Editing a minibinder against a transposase InsH domain

The target is a transposase InsH N-terminal domain-containing protein.

Target sequence: MYDMAESQMTLYDYVQPFGGTLDENNRWVKLAKEIDWQEMERHYAGNFGRAGNQALPLRMAFGSLVIRQALELSDRQTVQMIRENPYLQYFIGMTSFSHTAPFVAHSMVGFRQRIPQEQVDKAVKLFKRISRQCEREQ

Starting binder sequence: SEEAERLYRKYASQPLEALQEAFKEGKGLEAVEELILYYEIQIAKTPSPQYKKFYQSQLEAQKKLKARLQ

Modelled complex:
Amino acid sequence: MYDMAESQMTLYDYVQPFGGTLDENNRWVKLAKEIDWQEMERHYAGNFGRAGNQALPLRMAFGSLVIRQALELSDRQTVQMIRENPYLQYFIGMTSFSHTAPFVAHSMVGFRQRIPQEQVDKAVKLFKRISRQCEREQ
Amino acid sequence: SEEAERLYRKYASQPLEALQEAFKEGKGLEAVEELILYYEIQIAKTPSPQYKKFYQSQLEAQKKLKARLQ
């Protein structure tokens, strides 16, 4: 839960979206902790062609594909949801909330070429398990 | 370079988590300075104007944080 009433200005608050109070029990926060982002980067960064010339971070590409599939969205809806939702911005590896989308919907075509569908399927299955756990705990 | 590769390994996939860990260890300012350099490197290497804008937004956020830490 995002809790503005309990927020105190600390150095920690400046490194997290909306003052550093993202709810640790949020399903996107839990999923982010379950994914081995460094392993994904190591395996798939080379699929970005000359990665340093073209690449958004792999976490952004992979996380966006997971969001799209998990929430059953179009490419355009995915970009809009990311723009509006600080938990989704955290999930894709942003360090602060931005009111502008980090990429356009067409970028998702390239993301699908970079990352095997079975990796997205696995993360979405994990997201669904986490979501059921969160519902039971309410 | 070796430094650019080290920064990439440290920050590319988990930048916020790396910052959070550094702040817990009392190394927050050092980590912010490293992340600024990481984003400056990505801006220089990335040919896409759109992706440059993304990295620039992240760089500006870290510069603001650095100013508040000093």

Every structure and binding outcome here comes from prediction, not measurement.

Step 1. S13Y changes a binder loop serine that rests against target W37 and Q38 and hydrogen-bonds through its backbone to target R59. With this edit, the binder is predicted to bind more loosely. No reliable binding arrangement emerges, perhaps because tyrosine is too bulky here. The starting design remains the running best.

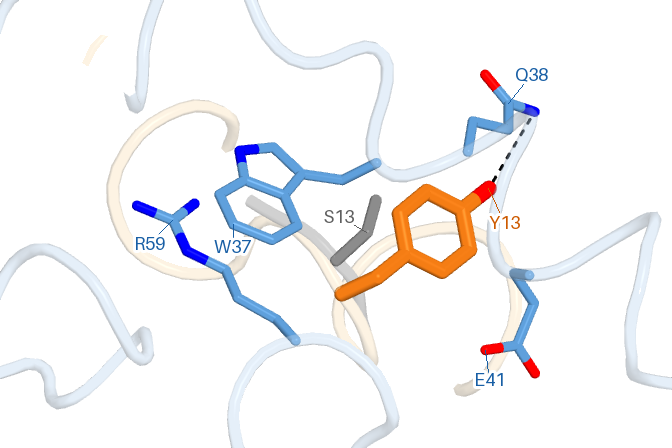
Binder S13Y beside target W37, Q38, E41 and R59, with the old side chain gray, the new one orange and target residues blue. These views use one predicted model apiece and draw its polar contacts as dashes; some don't hold up in repeat predictions, and the text doesn't count them.

Step 2. A12G trims a binder loop alanine that grazes target E41 and P57. The predicted consequence for binding is a loss. Glycine keeps no lasting contact, and binder R68 leaves target Y14. Extra backbone flexibility may unsettle the loop.

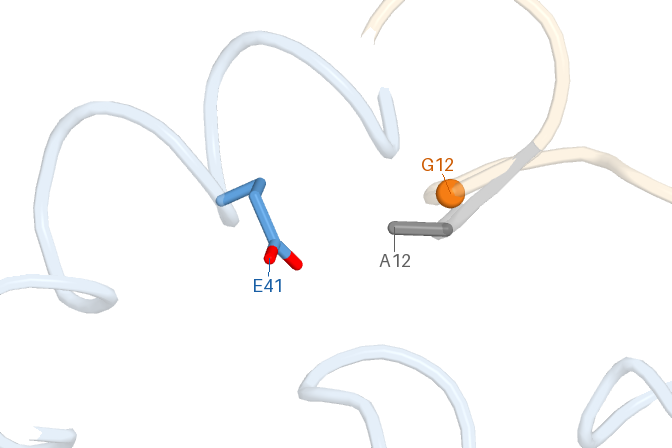
Binder A12G near target E41.

Step 3. E17L, in binder helix 2, replaces a glutamate that forms a salt bridge with target R59 and a hydrogen bond with target Y90. Introducing it lowers predicted affinity. Leucine finds no stable contact, probably because a hydrocarbon side chain can replace neither polar interaction.

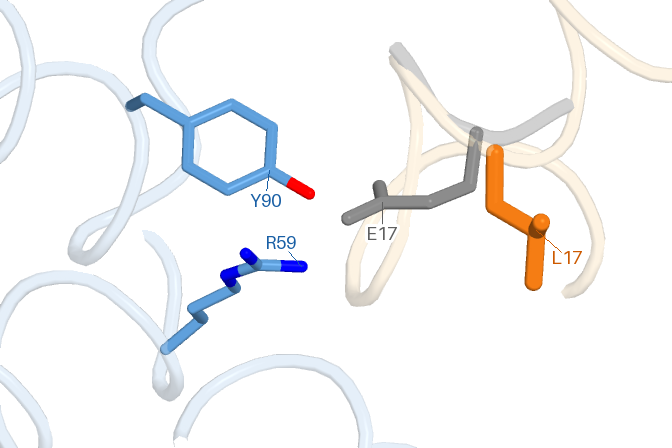
Binder E17L with target R59 and Y90.

Step 4. Q50E+Q58T alters binder helix 4, where Q50 leans on target F103 and Q58 hydrogen-bonds to target T95. This variant is expected to bind less tightly than the running best. Binder E50 meets target V104, while T58 only brushes target T95. Threonine may be too short, though either edit could be responsible.

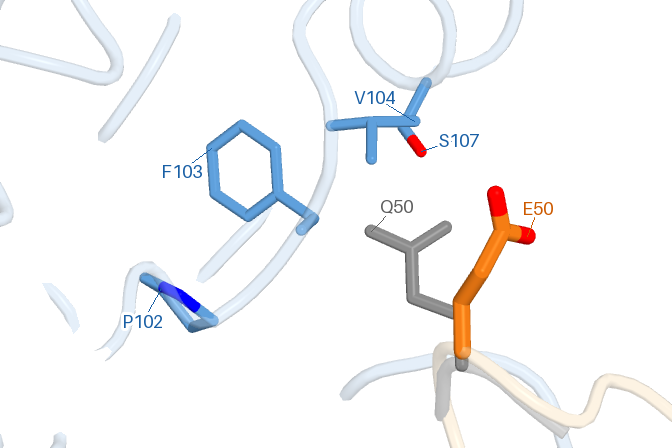
Binder Q50E near target P102, F103, V104 and S107.

Step 5. L65A shrinks a leucine in binder helix 4 that lies against target Y14. Once it is made, the binder is predicted to bind about as before. Alanine still reaches that tyrosine, so bulk seems dispensable here. The edit is not carried forward.

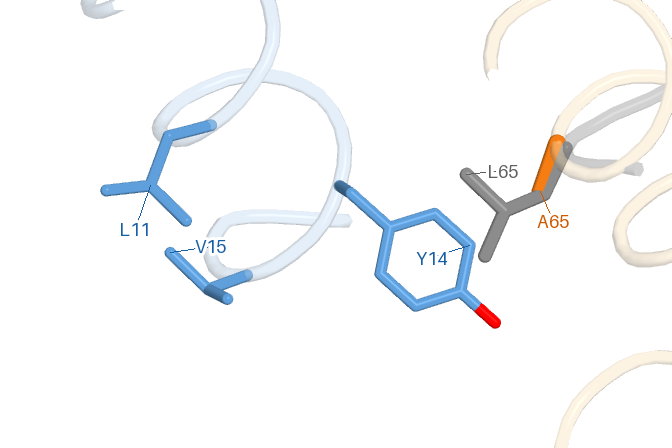
Binder L65A beside target L11, Y14 and V15.

Step 6. E17W puts tryptophan in place of the binder glutamate that bonds with target R59 and Y90. The computed effect on binding is a large loss. The binder has no dependable placement, plausibly because the big ring removes the charge pairing and crowds the site.

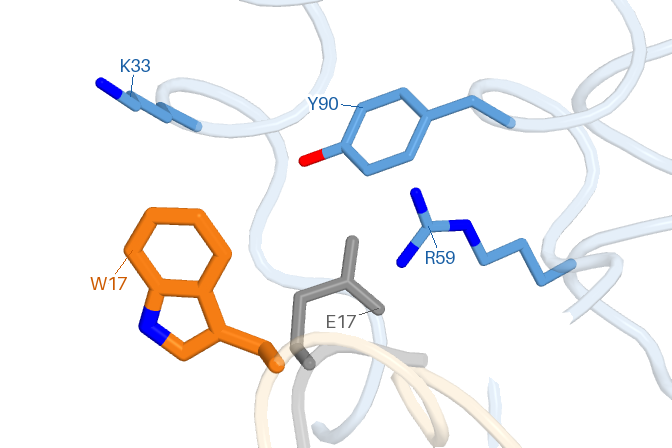
Binder E17W with target K33, R59 and Y90.

Step 7. S13K replaces the binder loop serine beside target W37, Q38 and R59. Introducing it sharply reduces predicted affinity, and no convincing complex forms. Lysine may be too long, and its positive charge may sit poorly near target R59.

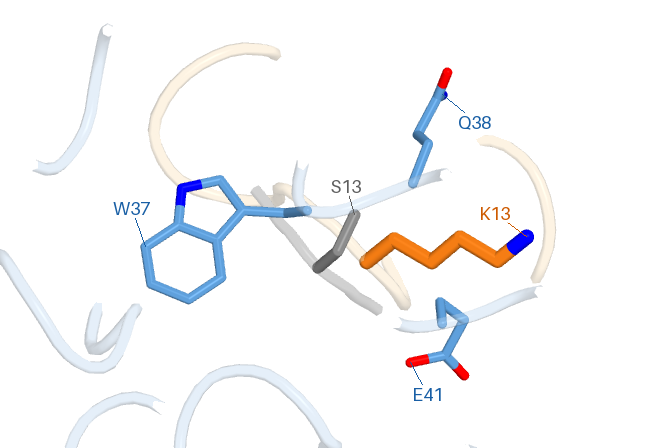
Binder S13K near target W37, Q38 and E41.

Step 8. E17V swaps the binder's partner for target R59 and Y90 for valine. On its own, this edit is expected to leave binding far weaker than in the running best. The binding geometry becomes uncertain. Small, medium and large hydrophobic replacements all lose, suggesting that glutamate's charge and hydrogen bonding are what matter.

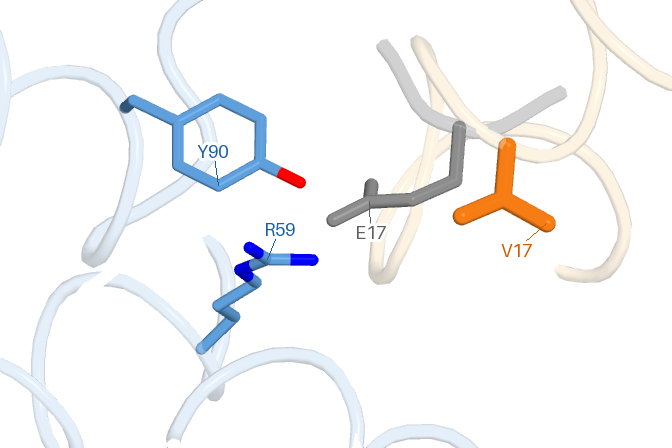
Binder E17V beside target R59 and Y90.

Step 9. Q20R+Y51E changes binder Q20, in helix 2 against target Y12, and binder Y51, in helix 4 against target Q54 and L56. With both in place, the binder is predicted to bind more tightly, and it becomes the running best. Binder R20 adds a hydrogen bond to target Y12, while E51 stays on target L56. The binder also shifts, hydrogen-bonding its S13 to target E41 and its Y39 to target T95. That reseating may explain the gain, which cannot be assigned to either edit alone.

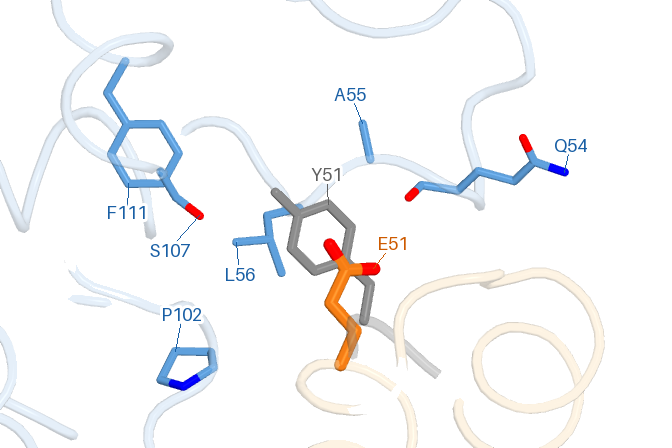
Binder Y51E with nearby target residues, including Q54, A55 and L56.

Step 10. L16I+E51F changes binder L16, nestled from helix 2 among target L11, V15, Y90 and T95, and binder E51, on target L56. The predicted result for binding is a loss. Binder I16 trades target L11 and V15 for M94, and F51 spreads over target A55, L56 and F103. Binder Y39 and Q50 lose hydrogen bonds to the target, which may outweigh the new contacts.

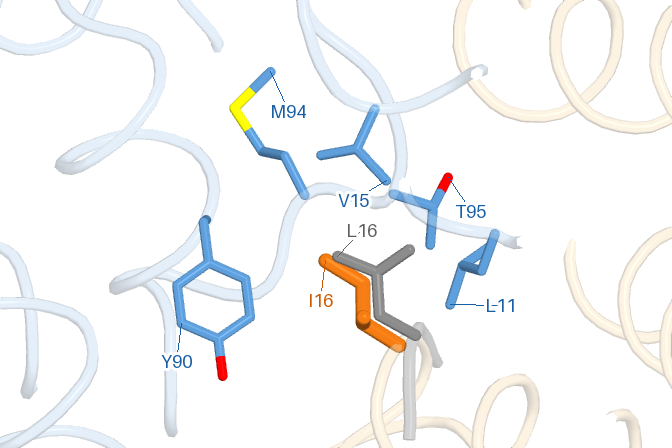
Binder L16I among target L11, V15, Y90, M94 and T95.

Step 11. E51H+L69E alters binder helix 4, where E51 touches target L56 and L69 touches target M9. Introducing the pair decreases predicted affinity. Binder H51 hydrogen-bonds to the backbone of target Q54, but E69 has no lasting partner. The binder shifts and its S13 loses the bond to target E41, so a local gain may come at the loop's expense.

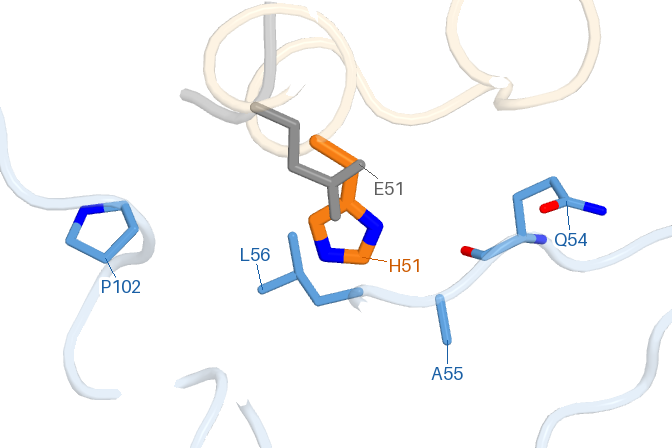
Binder E51H near target Q54, A55, L56 and P102.

Step 12. R20V+L69K replaces the binder arginine that hydrogen-bonds to target Y12 and the leucine on target M9. This variant is expected to bind far less tightly than the running best. It yields no trustworthy complex, so contacts cannot show which edit does the damage.

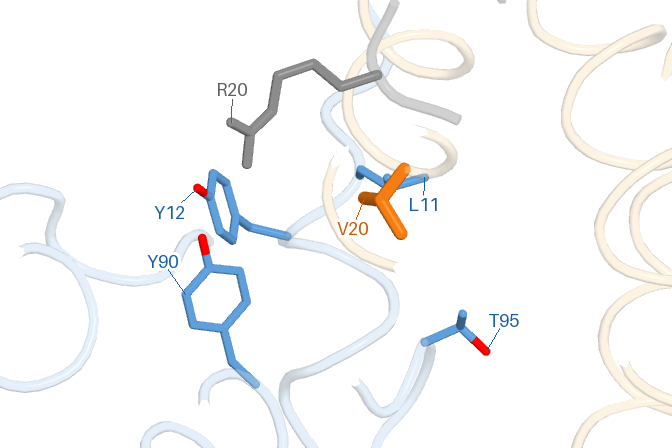
Binder R20V, overlaid on the earlier design's pose, with target L11, Y12, Y90 and T95.

Step 13. R68K exchanges an arginine late in binder helix 4 that rests on target Y14. After the swap, the binder is predicted to bind much as before. Lysine makes no persistent contact, suggesting that this interaction contributes little. The running best keeps arginine.

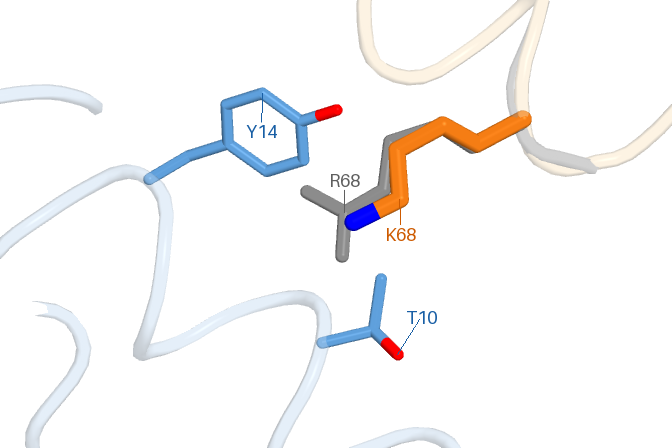
Binder R68K near target T10 and Y14.

Step 14. S13Y returns, now that the binder serine hydrogen-bonds to target E41 as well as, through its backbone, to target R59. The predicted consequence is a large loss of binding, with no clear docking position. As with lysine, a large side chain probably cannot fit where serine does.

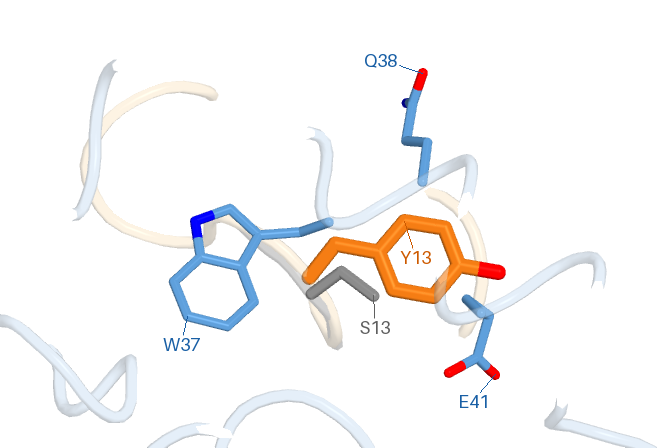
Binder S13Y with target W37, Q38 and E41.

Step 15. R20Q+G28Y reverts the binder arginine bonded to target Y12 and enlarges a glycine in binder helix 3 that skims target E6. Introducing both lowers modelled affinity. Binder Q20 only grazes target V15 and P17, while Y28 settles on target L11 and V15. Binder L16 loses target V15, so competition from the new ring may matter, as may the missing arginine bond.

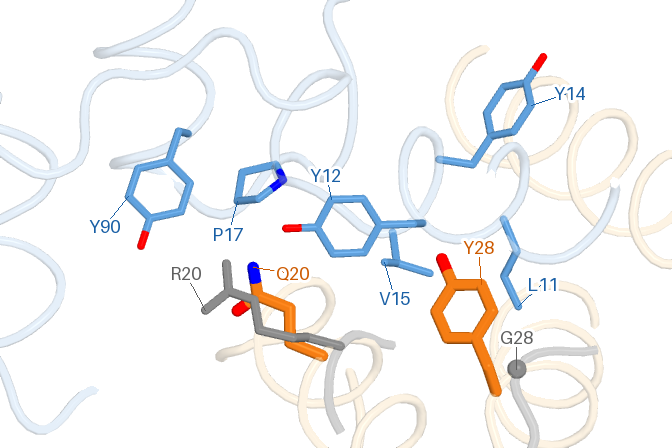
Binder R20Q+G28Y near target L11, Y12, V15 and P17.

Step 16. Q58L replaces the glutamine in binder helix 4 that hydrogen-bonds to the backbones and side chains of target T95 and S96. With leucine there, predicted binding stays about the same, and the edit is not kept. Leucine makes only glancing contact with target M94, T95, S96 and S98. The contacts do not explain why losing the bonds costs so little.

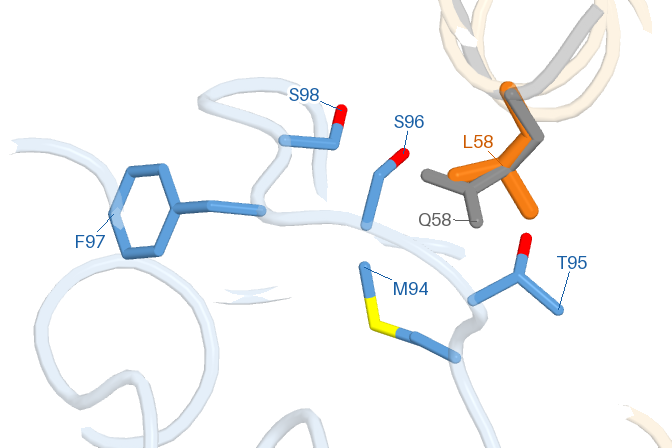
Binder Q58L beside target M94 through S98.

Step 17. Q14R changes a binder loop glutamine that lies against target W37. The computed effect on binding is a gain, and the edit joins the running best. Arginine covers both target W37 and Q38, although binder S13 loses its bond to target E41. The longer side chain probably offers more surface to this target helix.

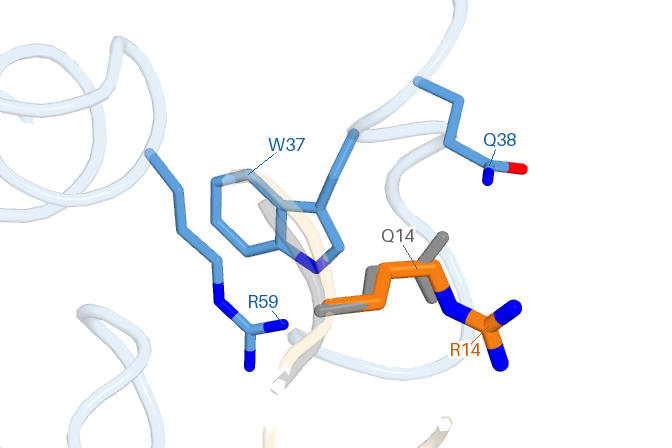
Binder Q14R with target W37, Q38 and R59.

Step 18. F54M replaces a ring in binder helix 4 that sits among target M60, M94, T100, A101 and P102. Introducing it raises predicted affinity, and it is carried forward. Methionine retains target M60, M94 and P102, and binder Q58 now also touches target M94. A flexible hydrophobic chain may fit this patch better than a rigid ring.

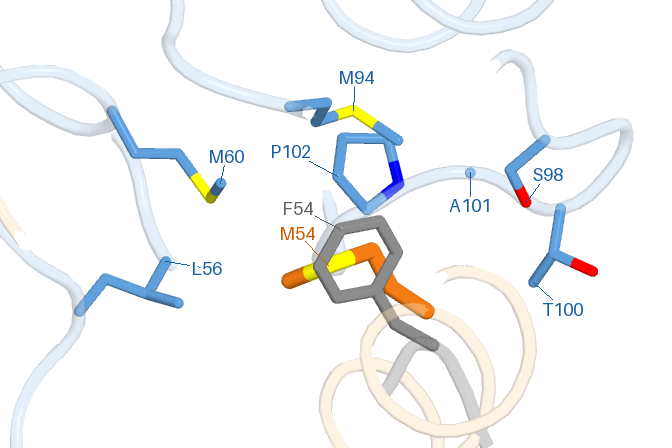
Binder F54M among target M60, M94, T100, A101 and P102.

Step 19. Q58N shortens the binder glutamine that touches target M94 and hydrogen-bonds to target T95 and S96. Taken alone, this edit is expected to make binding far weaker than in the running best. No reliable complex emerges. Since leucine is tolerated in an earlier background, reach may matter more here than the amide group.

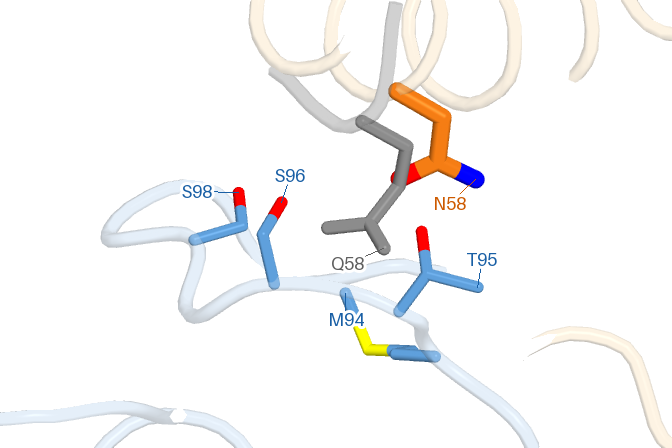
Binder Q58N near target M94, T95, S96 and S98.

The overall best is the design from step 18, carrying Q14R+Q20R+Y51E+F54M. It is predicted to bind far better than the start, with a confidently modelled interface.

Final binder sequence: SEEAERLYRKYASRPLEALREAFKEGKGLEAVEELILYYEIQIAKTPSPQEKKMYQSQLEAQKKLKARLQ

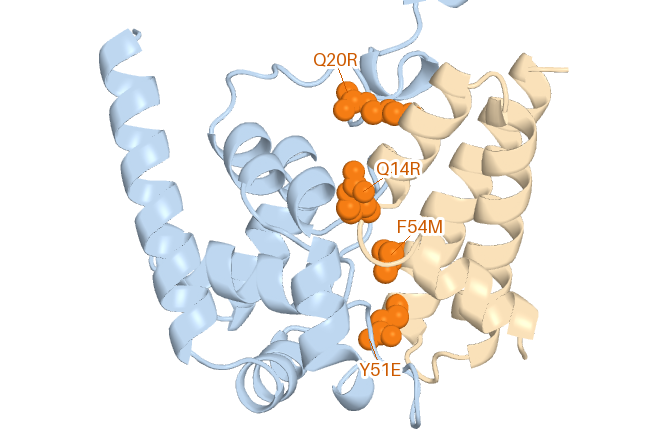
The final complex, with the target pale blue, the binder pale orange and side chains that differ from the start as orange spheres.

So what does this target want? Around target W37, Q38, R59 and Y90, the predictions favor a small serine at binder position 13, a long arginine at 14 and glutamate at 17 to pair with target R59. Binder L16 supplies hydrophobic contact with target Y90.

Along binder helix 4, they favor flexible methionine at 54, facing target M60, M94 and P102, and a side chain at 58 with enough reach for target M94 through S96, such as glutamine. Binder R20 and E51 are favored as a pair, although R20 shows no steady target contact in the final model. Binder positions 65 and 68 appear more forgiving.

The predictions argue against glycine at binder position 12, large residues at 13, hydrophobic replacements at 17 and asparagine at 58. Charged residues at 69 are also suspect, though they are only tested alongside other edits.